Tuning a nanobody against an Acetivibrio UPF0236 family protein

The target is a UPF0236 family protein from Acetivibrio, or possibly one domain of it: MYNSIQHFIEFGTKKIEKRIREFIQEKKDLADLVLGLQEELNALGRDITAEILEDMDDYLRNSTSRKTHWEIVRKDRTEILTSFGPVSFERTYFI

The starting nanobody, numbered sequentially like the target, is: DVQLVESGGGLVQPGGSLRLSCAASESIFRRDIMAWYRQGPGEQRELVAVIKHSGNTDYADSVKGRFTISRDNAKNMVYLLMSNLRPEDTAVYYCNRLKDSPWGQGTQVTVSS

Structure prediction before any mutation:
């Protein structure tokens, strides 16, 4: 189970419903609805991407730490550009 | 190892305030999303608030406007400032990341009229 998906289920869906209500009930234009939907979907994409990259880093760190004399040398917060926008995650480096 | 220590709970009157603290190990805190949960008597643990590494936040409707989550990335600390407390906020409060990991002992908050 992915935390990014749990976060979207709990909060993202409510933000989408609010955008729909604003469009229908407050007569906001279609552009506001579409941009708002895109914003929420891009946020989900960024969260999923960050979580998967962090999971891969954890897997590598855990499997490497079972070898003798491996140590964590450095940890950096890394940013990559995606079609969802910038994605930030921590990456571990080893000796 | 992975450890979380919650503190700052206590007994408070309705309308009062408390600030909860969570000290997390670096391995937990390096994740993007951190959260506070709570579990009332006989209830399932429910999500209260989340905060991303960027500082972006989301809140459950029941606490929105009354609770504030914050984080100090340099100290691996997460906080929950609770204001205008109500009897229904009585619960054990837990800090964690959203993904499955060991839970701490939690910190009891009791709001008694």
């Amino acid at each position: 189970m992915y935390n990014s998906i749990q976060h979207f289920i709990e909060f993202g869906t409510k933000k989408i419903e609010k955008r729909i209500r604003e469009f229908i009930q407050e007569k906001k234009d279609l552009a506001d609805l579409v941009l708002g939907l895109q914003e929420e979907l891009n946020a989900l994409g960024r969260d999923i991407t960050a979580e998967i990259l962090e999971d891969m880093d954890d897997y590598l760190r855990n499997s490497t730490s079972r070898k003798t004399h491996w140590e964590i040398v450095r940890k950096d917060r890394t940013e990559i550009l995606t079609s969802f926008g910038p994605v930030s995650f921590e990456r571990t480096y080893f000796i | 190892d992975v450890q979380l220590v919650e503190s700052g709970g206590g007994l408070v009157q309705p309308g009062g305030s408390l600030r909860l603290s969570c000290a997390a190990s670096e391995s937990i805190f390096r994740r993007d999303i951190m959260a506070w949960y709570r579990q009332g008597p006989g209830e399932q643990r429910e999500l209260v608030a989340v905060i991303k590494h960027s500082g972006n936040t989301d809140y459950a409707d029941s606490v929105k406007g009354r609770f504030t989550i914050s984080r100090d990335n340099a100290k691996n600390m997460v906080y929950l400032l609770m204001s205008n407390l109500r009897p229904e906020d009585t619960a054990v409060y837990y800090c964690n990341r959203l993904k499955d990991s060991p839970w701490g002992q939690g910190t009891q908050v009791t709001v008694s009229s």

All structures and binding outcomes here are computed predictions, with no measurements behind them.

Binder H53, in CDR2, rests against R77 on a target strand. Does the nanobody bind better with H53K? No, it is predicted to bind worse, and the starting design remains the reference, the best so far. The variant has no reliable placement on the target, perhaps because lysine brings a positive charge up to an arginine.

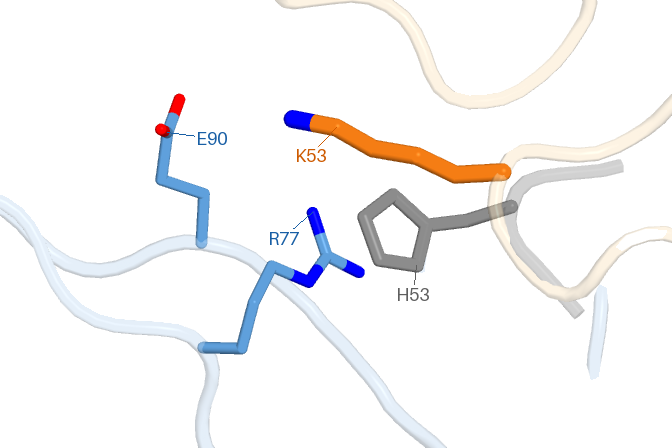
H53K near target R77 and E90, with the old side chain gray, the new one orange and target residues blue. Throughout, dashed lines are the polar contacts of just the one model drawn; the text goes by what most predictions agree on, which may be fewer bonds.

Binder D32, in CDR1, makes a backbone hydrogen bond with target E54 and lies near the like-charged target D47, while L98 in CDR3 packs against target N3 and H7. Is D32A/L98Y going to bind worse? Yes, far worse in the prediction, with no dependable pose. Tyrosine may be too bulky against the helix, but either substitution could be responsible.

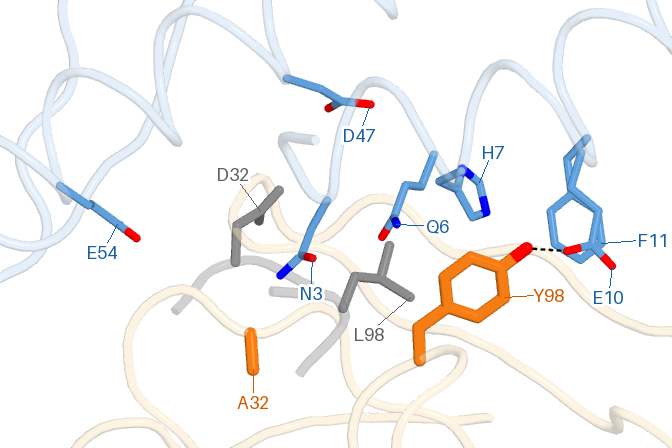
D32A/L98Y with target N3, H7, D47 and E54.

Binder R30, in CDR1, forms salt bridges with target D57, D58 and E90. The binder's own D58, in CDR2, hydrogen-bonds to target H7, touches F11 and pairs with K15. Would R30L/D58I give a better binder? No, a far worse one is predicted, and its placement is uncertain. Two hydrocarbon side chains cannot replace those charge pairs, which probably explains the drop.

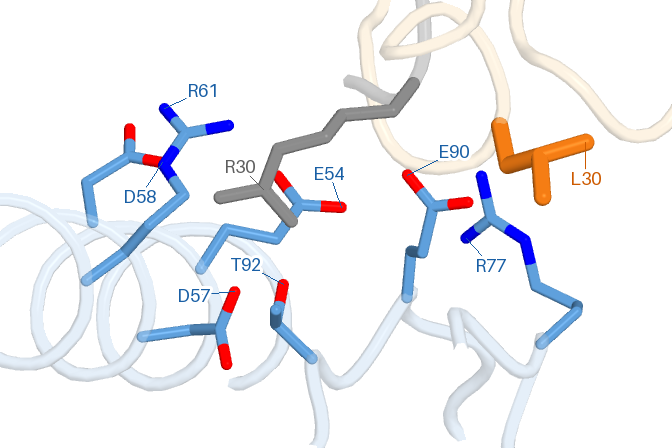
R30L, overlaid on the earlier design's pose, with target D57, D58 and E90.

Binder R31, in CDR1, pairs with the acidic E54, D55 and D58 of a target helix, and binder H53 leans on target R77. Does R31H/H53S improve binding? No, predicted binding is worse, and no convincing complex emerges. Mostly neutral histidine would serve three acids poorly, and serine offers little packing surface, though their effects cannot be separated.

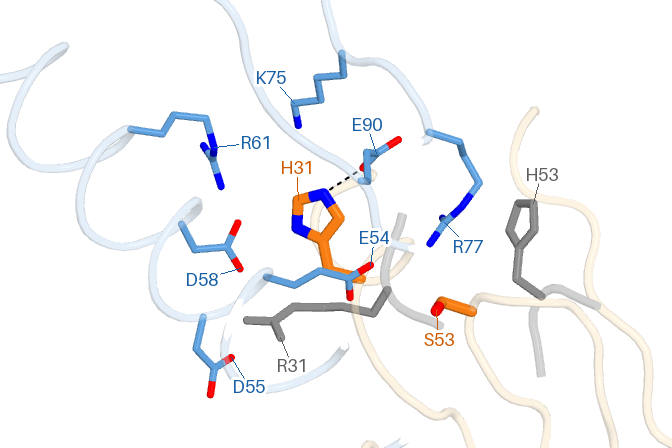
R31H/H53S with target E54, D55, D58 and R77.

In CDR2, binder K52 forms a salt bridge with target D47, and Y59 grazes target F11. Will K52Y/Y59R bind worse? Yes, it is expected to be far worse, without a trustworthy pose. Losing the charge opposite D47 is a plausible cause, although the new arginine may contribute.

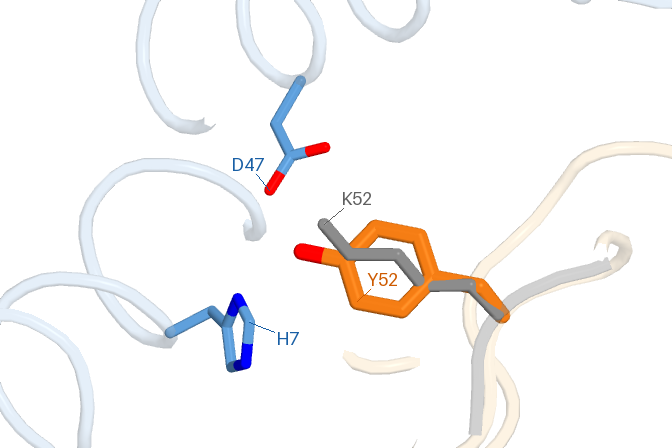
K52Y, superimposed on the earlier design's pose, with target H7 and D47.

Binder K52 and D58 pair with target D47 and K15, respectively. Would ordering K52Q/D58A yield a better binder? No, the prediction is far worse, and the binding position is unresolved. Even with modestly sized replacements, two salt bridges become impossible, suggesting that at least one matters.

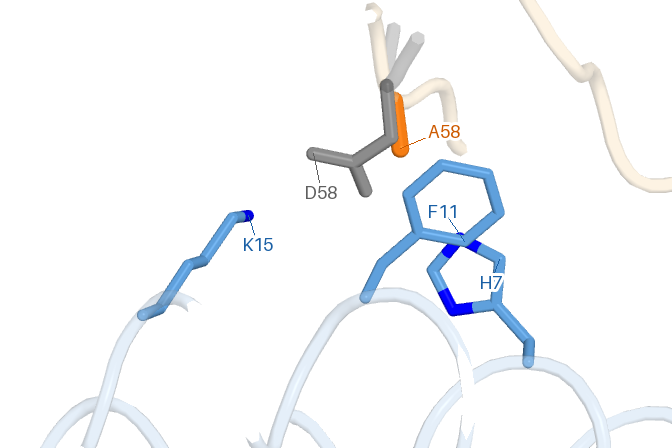
D58A with target H7, F11 and K15.

Binder D32 holds its backbone hydrogen bond with target E54 while sitting near target D47. Does the nanobody bind better with D32N alone? Yes, it is predicted to bind better, and this becomes the reference. Asparagine keeps the shape and the backbone bond but drops the negative charge, probably relieving repulsion from D47. Binder K52 now also packs against D47, and H53 gains a hydrogen bond to target R77.

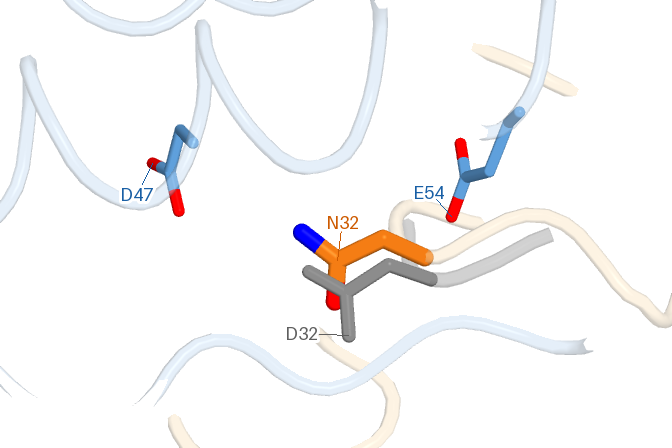
D32N with target D47 and E54.

Binder N32 has that backbone bond with target E54, and R97 in CDR3 only brushes target N3 and D58. Is N32S/R97N going to bind worse? Yes, worse by prediction. S32 adds a hydrogen bond to E54, N97 makes a backbone bond with N3, and binder K99 gains a salt bridge to target E51. However, binder L98 loses its packing on target H7, and K99 its backbone bond with N3. A shift in CDR3 may cost more than the new bonds return.

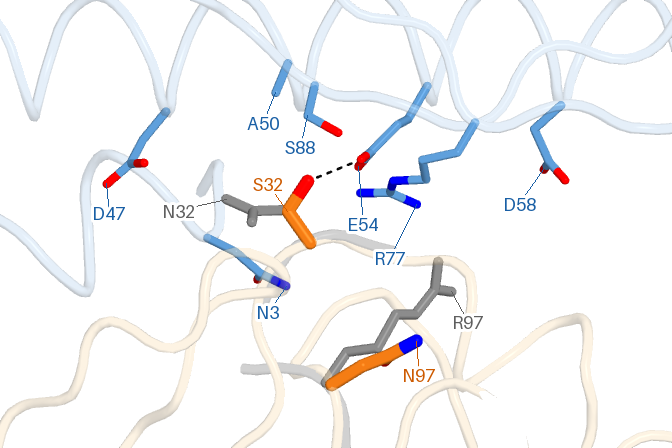
N32S/R97N with target N3, D47, E54 and D58.

Besides its three salt bridges, binder R30 now hydrogen-bonds to target T92 and the backbone of E90. Binder V50, in CDR2, packs against target H7 and F11. Would R30K/V50M make a better binder? No, a far worse one is predicted, with no settled pose. Lysine keeps the charge but lacks arginine's broad bonding group, and methionine may crowd the helix; either could be the cause.

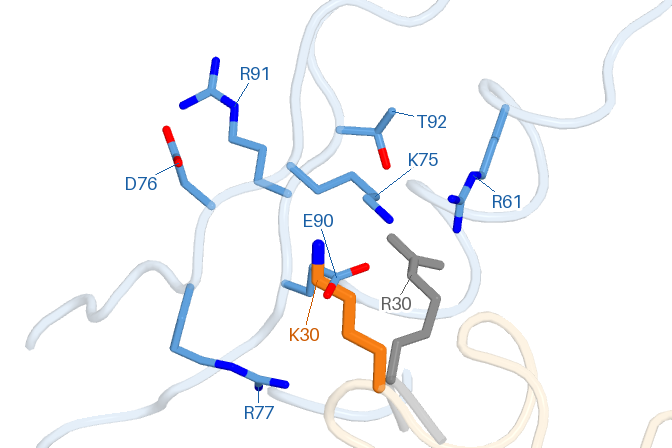
R30K, laid over the earlier design's pose, with target R61, R77, E90 and T92.

Binder D58 engages target H7, F11 and K15, while K99 in CDR3 packs on target N3 and makes a backbone bond with it. Does D58V/K99R bind better? No, computed binding is far worse, and the variant cannot be placed reliably. Every variant lacking the binder's D58 has fared this way, which hints at its importance, but each carries a second substitution.

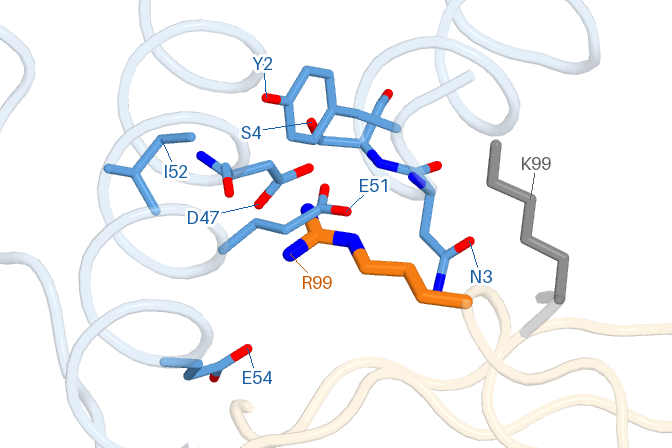
K99R, shown on the earlier design's pose, with target N3, E51 and E54.

Binder R30 links target D57, D58 and E90, and binder N32 bonds with target E54. Will R30Y/N32R bind worse? Yes, far worse in the model, which finds no credible arrangement. An arginine two positions along apparently cannot stand in for R30, and both large replacements may fit poorly.

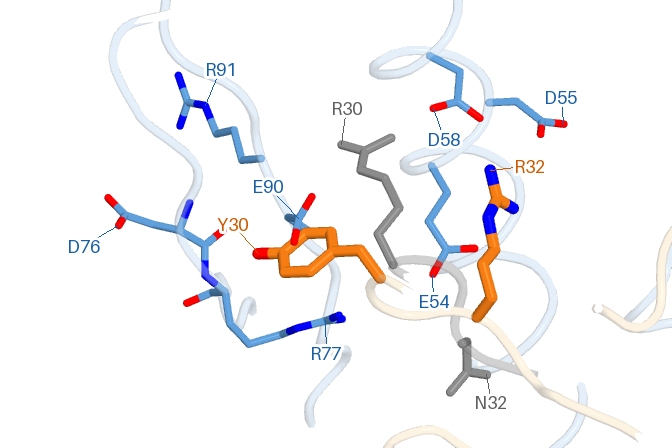
R30Y/N32R, overlaid on the earlier design's pose, with target E54, D58, R77 and E90.

Binder R31 pairs with target E54, D55 and D58, whereas binder Y59 has only a glancing contact with target F11. Would R31S/Y59F give a better binder? No, a worse one is expected. F59 stays marginal, and S31 hardly reaches target N3 and E54. Binder I33 and L98 gain contacts near the target's N-terminus, but R30 and N32 lose hydrogen bonds. The missing salt bridges are the likeliest explanation.

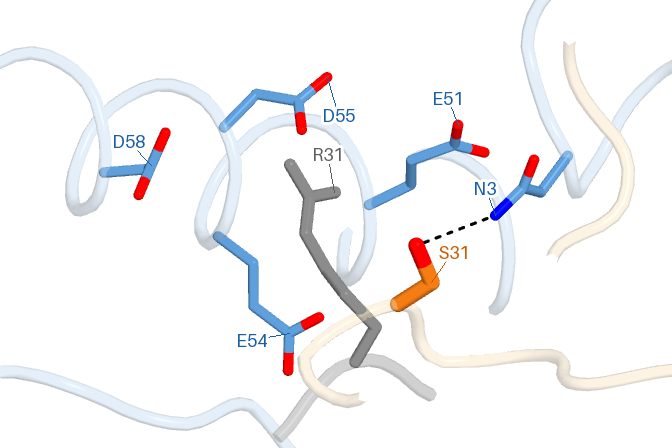
R31S with target N3, E54, D55 and D58.

Together, binder R30 and R31 cover target E54, D55, D57, D58 and E90. Does binding improve with R30K/R31K? No, it is predicted to be far worse, with no clear pose. Both charges are preserved, so arginine's reach and multiple hydrogen-bond donors seem to matter.

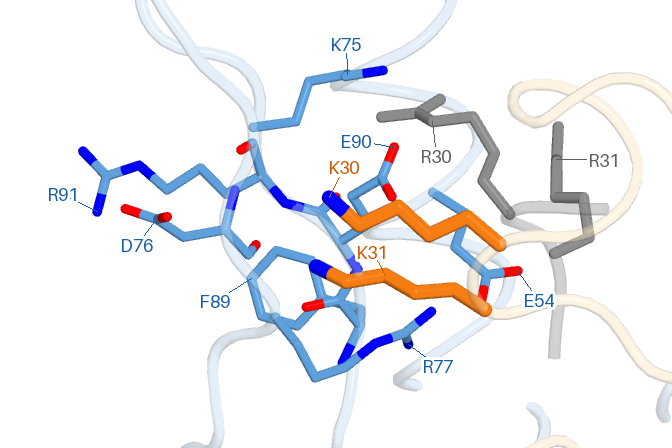
R30K/R31K, superimposed on the earlier design's pose, with target E54, R77 and E90.

Binder R30 bridges its three target acids, and binder K99 lies against target N3. Is R30H/K99Q going to bind worse? Yes, worse in the prediction. H30 retains a backbone bond with target R77 and packing on E90 but forms no salt bridges, and binder E26 loses its pairing with target R61. Q99 hydrogen-bonds to target Q6. The lost charge pairs probably dominate.

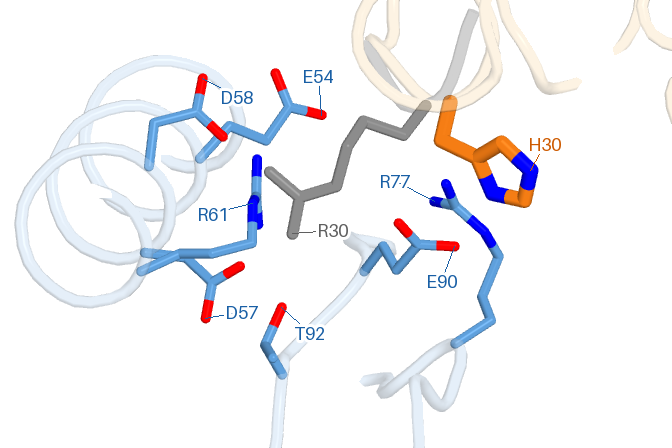
R30H with target D57, D58, R77 and E90.

Binder I33, in CDR1, just skims target N3, S4 and H7, and D100 in CDR3 has no lasting contact. Would ordering I33M/D100Y give a better binder? Yes, a better one is predicted, and it becomes the reference. M33 packs against target N3, H7 and D47, while Y100 packs on target M1 and hydrogen-bonds to its backbone. Both appear to fill unused space, so neither can take sole credit.

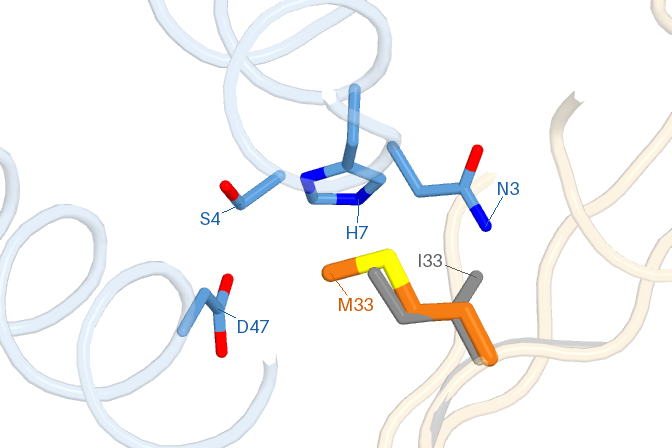
I33M with target N3, S4, H7 and D47.

Binder R31 still packs on target E54 and pairs with E54, D55 and D58. Does the nanobody bind better with R31K alone? No, predicted binding is worse. Lysine keeps the packing and two salt bridges but loses the bridge to E54. Its single amino group seems unable to span all three acids.

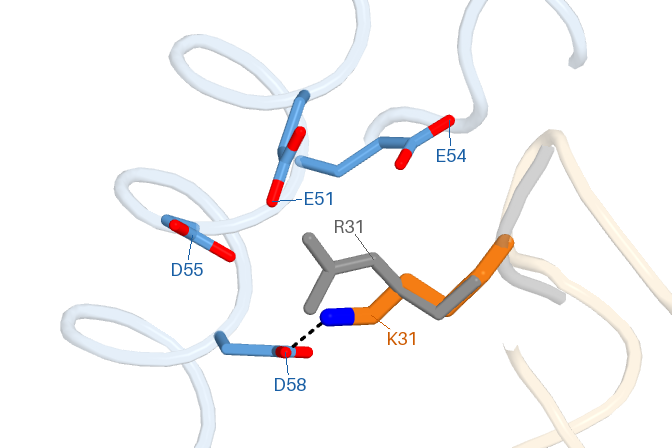
R31K with target E54, D55 and D58.

Binder T57, in CDR2, has no steady contact, and K99 makes only a backbone bond with target N3. Will T57P/K99Q bind worse? No, it is predicted to bind better and becomes the reference. Q99 packs against target M1 and Q6 and hydrogen-bonds to Q6, although binder R30 loses its backbone bond with target R77 and its packing on E90. P57 stays out of contact but might stiffen its loop, so the gain could come from either substitution. It also suggests that R30H drove the loss in the earlier round with K99Q.

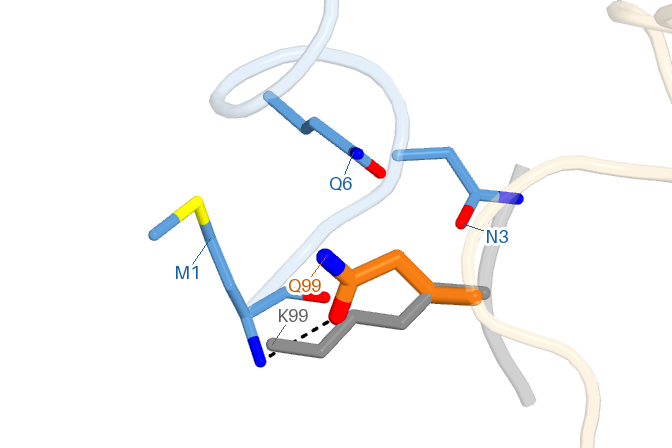
K99Q with target M1, N3 and Q6.

The best design overall carries D32N/I33M/T57P/K99Q/D100Y. It is predicted to bind far better than the start, with moderate confidence in the modelled interface.

Its sequence is: DVQLVESGGGLVQPGGSLRLSCAASESIFRRNMMAWYRQGPGEQRELVAVIKHSGNPDYADSVKGRFTISRDNAKNMVYLLMSNLRPEDTAVYYCNRLQYSPWGQGTQVTVSS

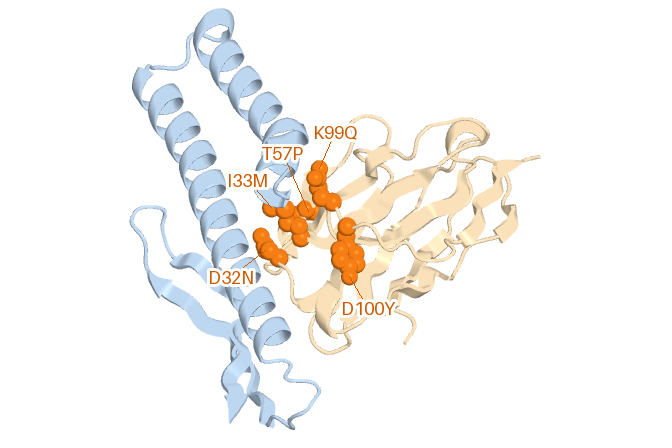
The final complex, with the target pale blue, the binder pale orange and the side chains that differ from the start as orange spheres.

The predictions favor arginines at binder positions 30 and 31, facing target E54, D55, D57, D58 and E90, with neutral asparagine at 32 near target D47. They also favor keeping binder K52 opposite target D47, H53 against target R77, and D58 beside target H7 and K15. Along the target's first helix, binder V50, M33 and L98 supply hydrophobic packing and Q99 a hydrogen bond to Q6. The models disfavor lysine in place of the arginines, a negative charge at 32, a lysine at 53 and the removal of established salt bridges. Only D32N, H53K and R31K are tested alone, so the other preferences rest on paired substitutions and modelled contacts.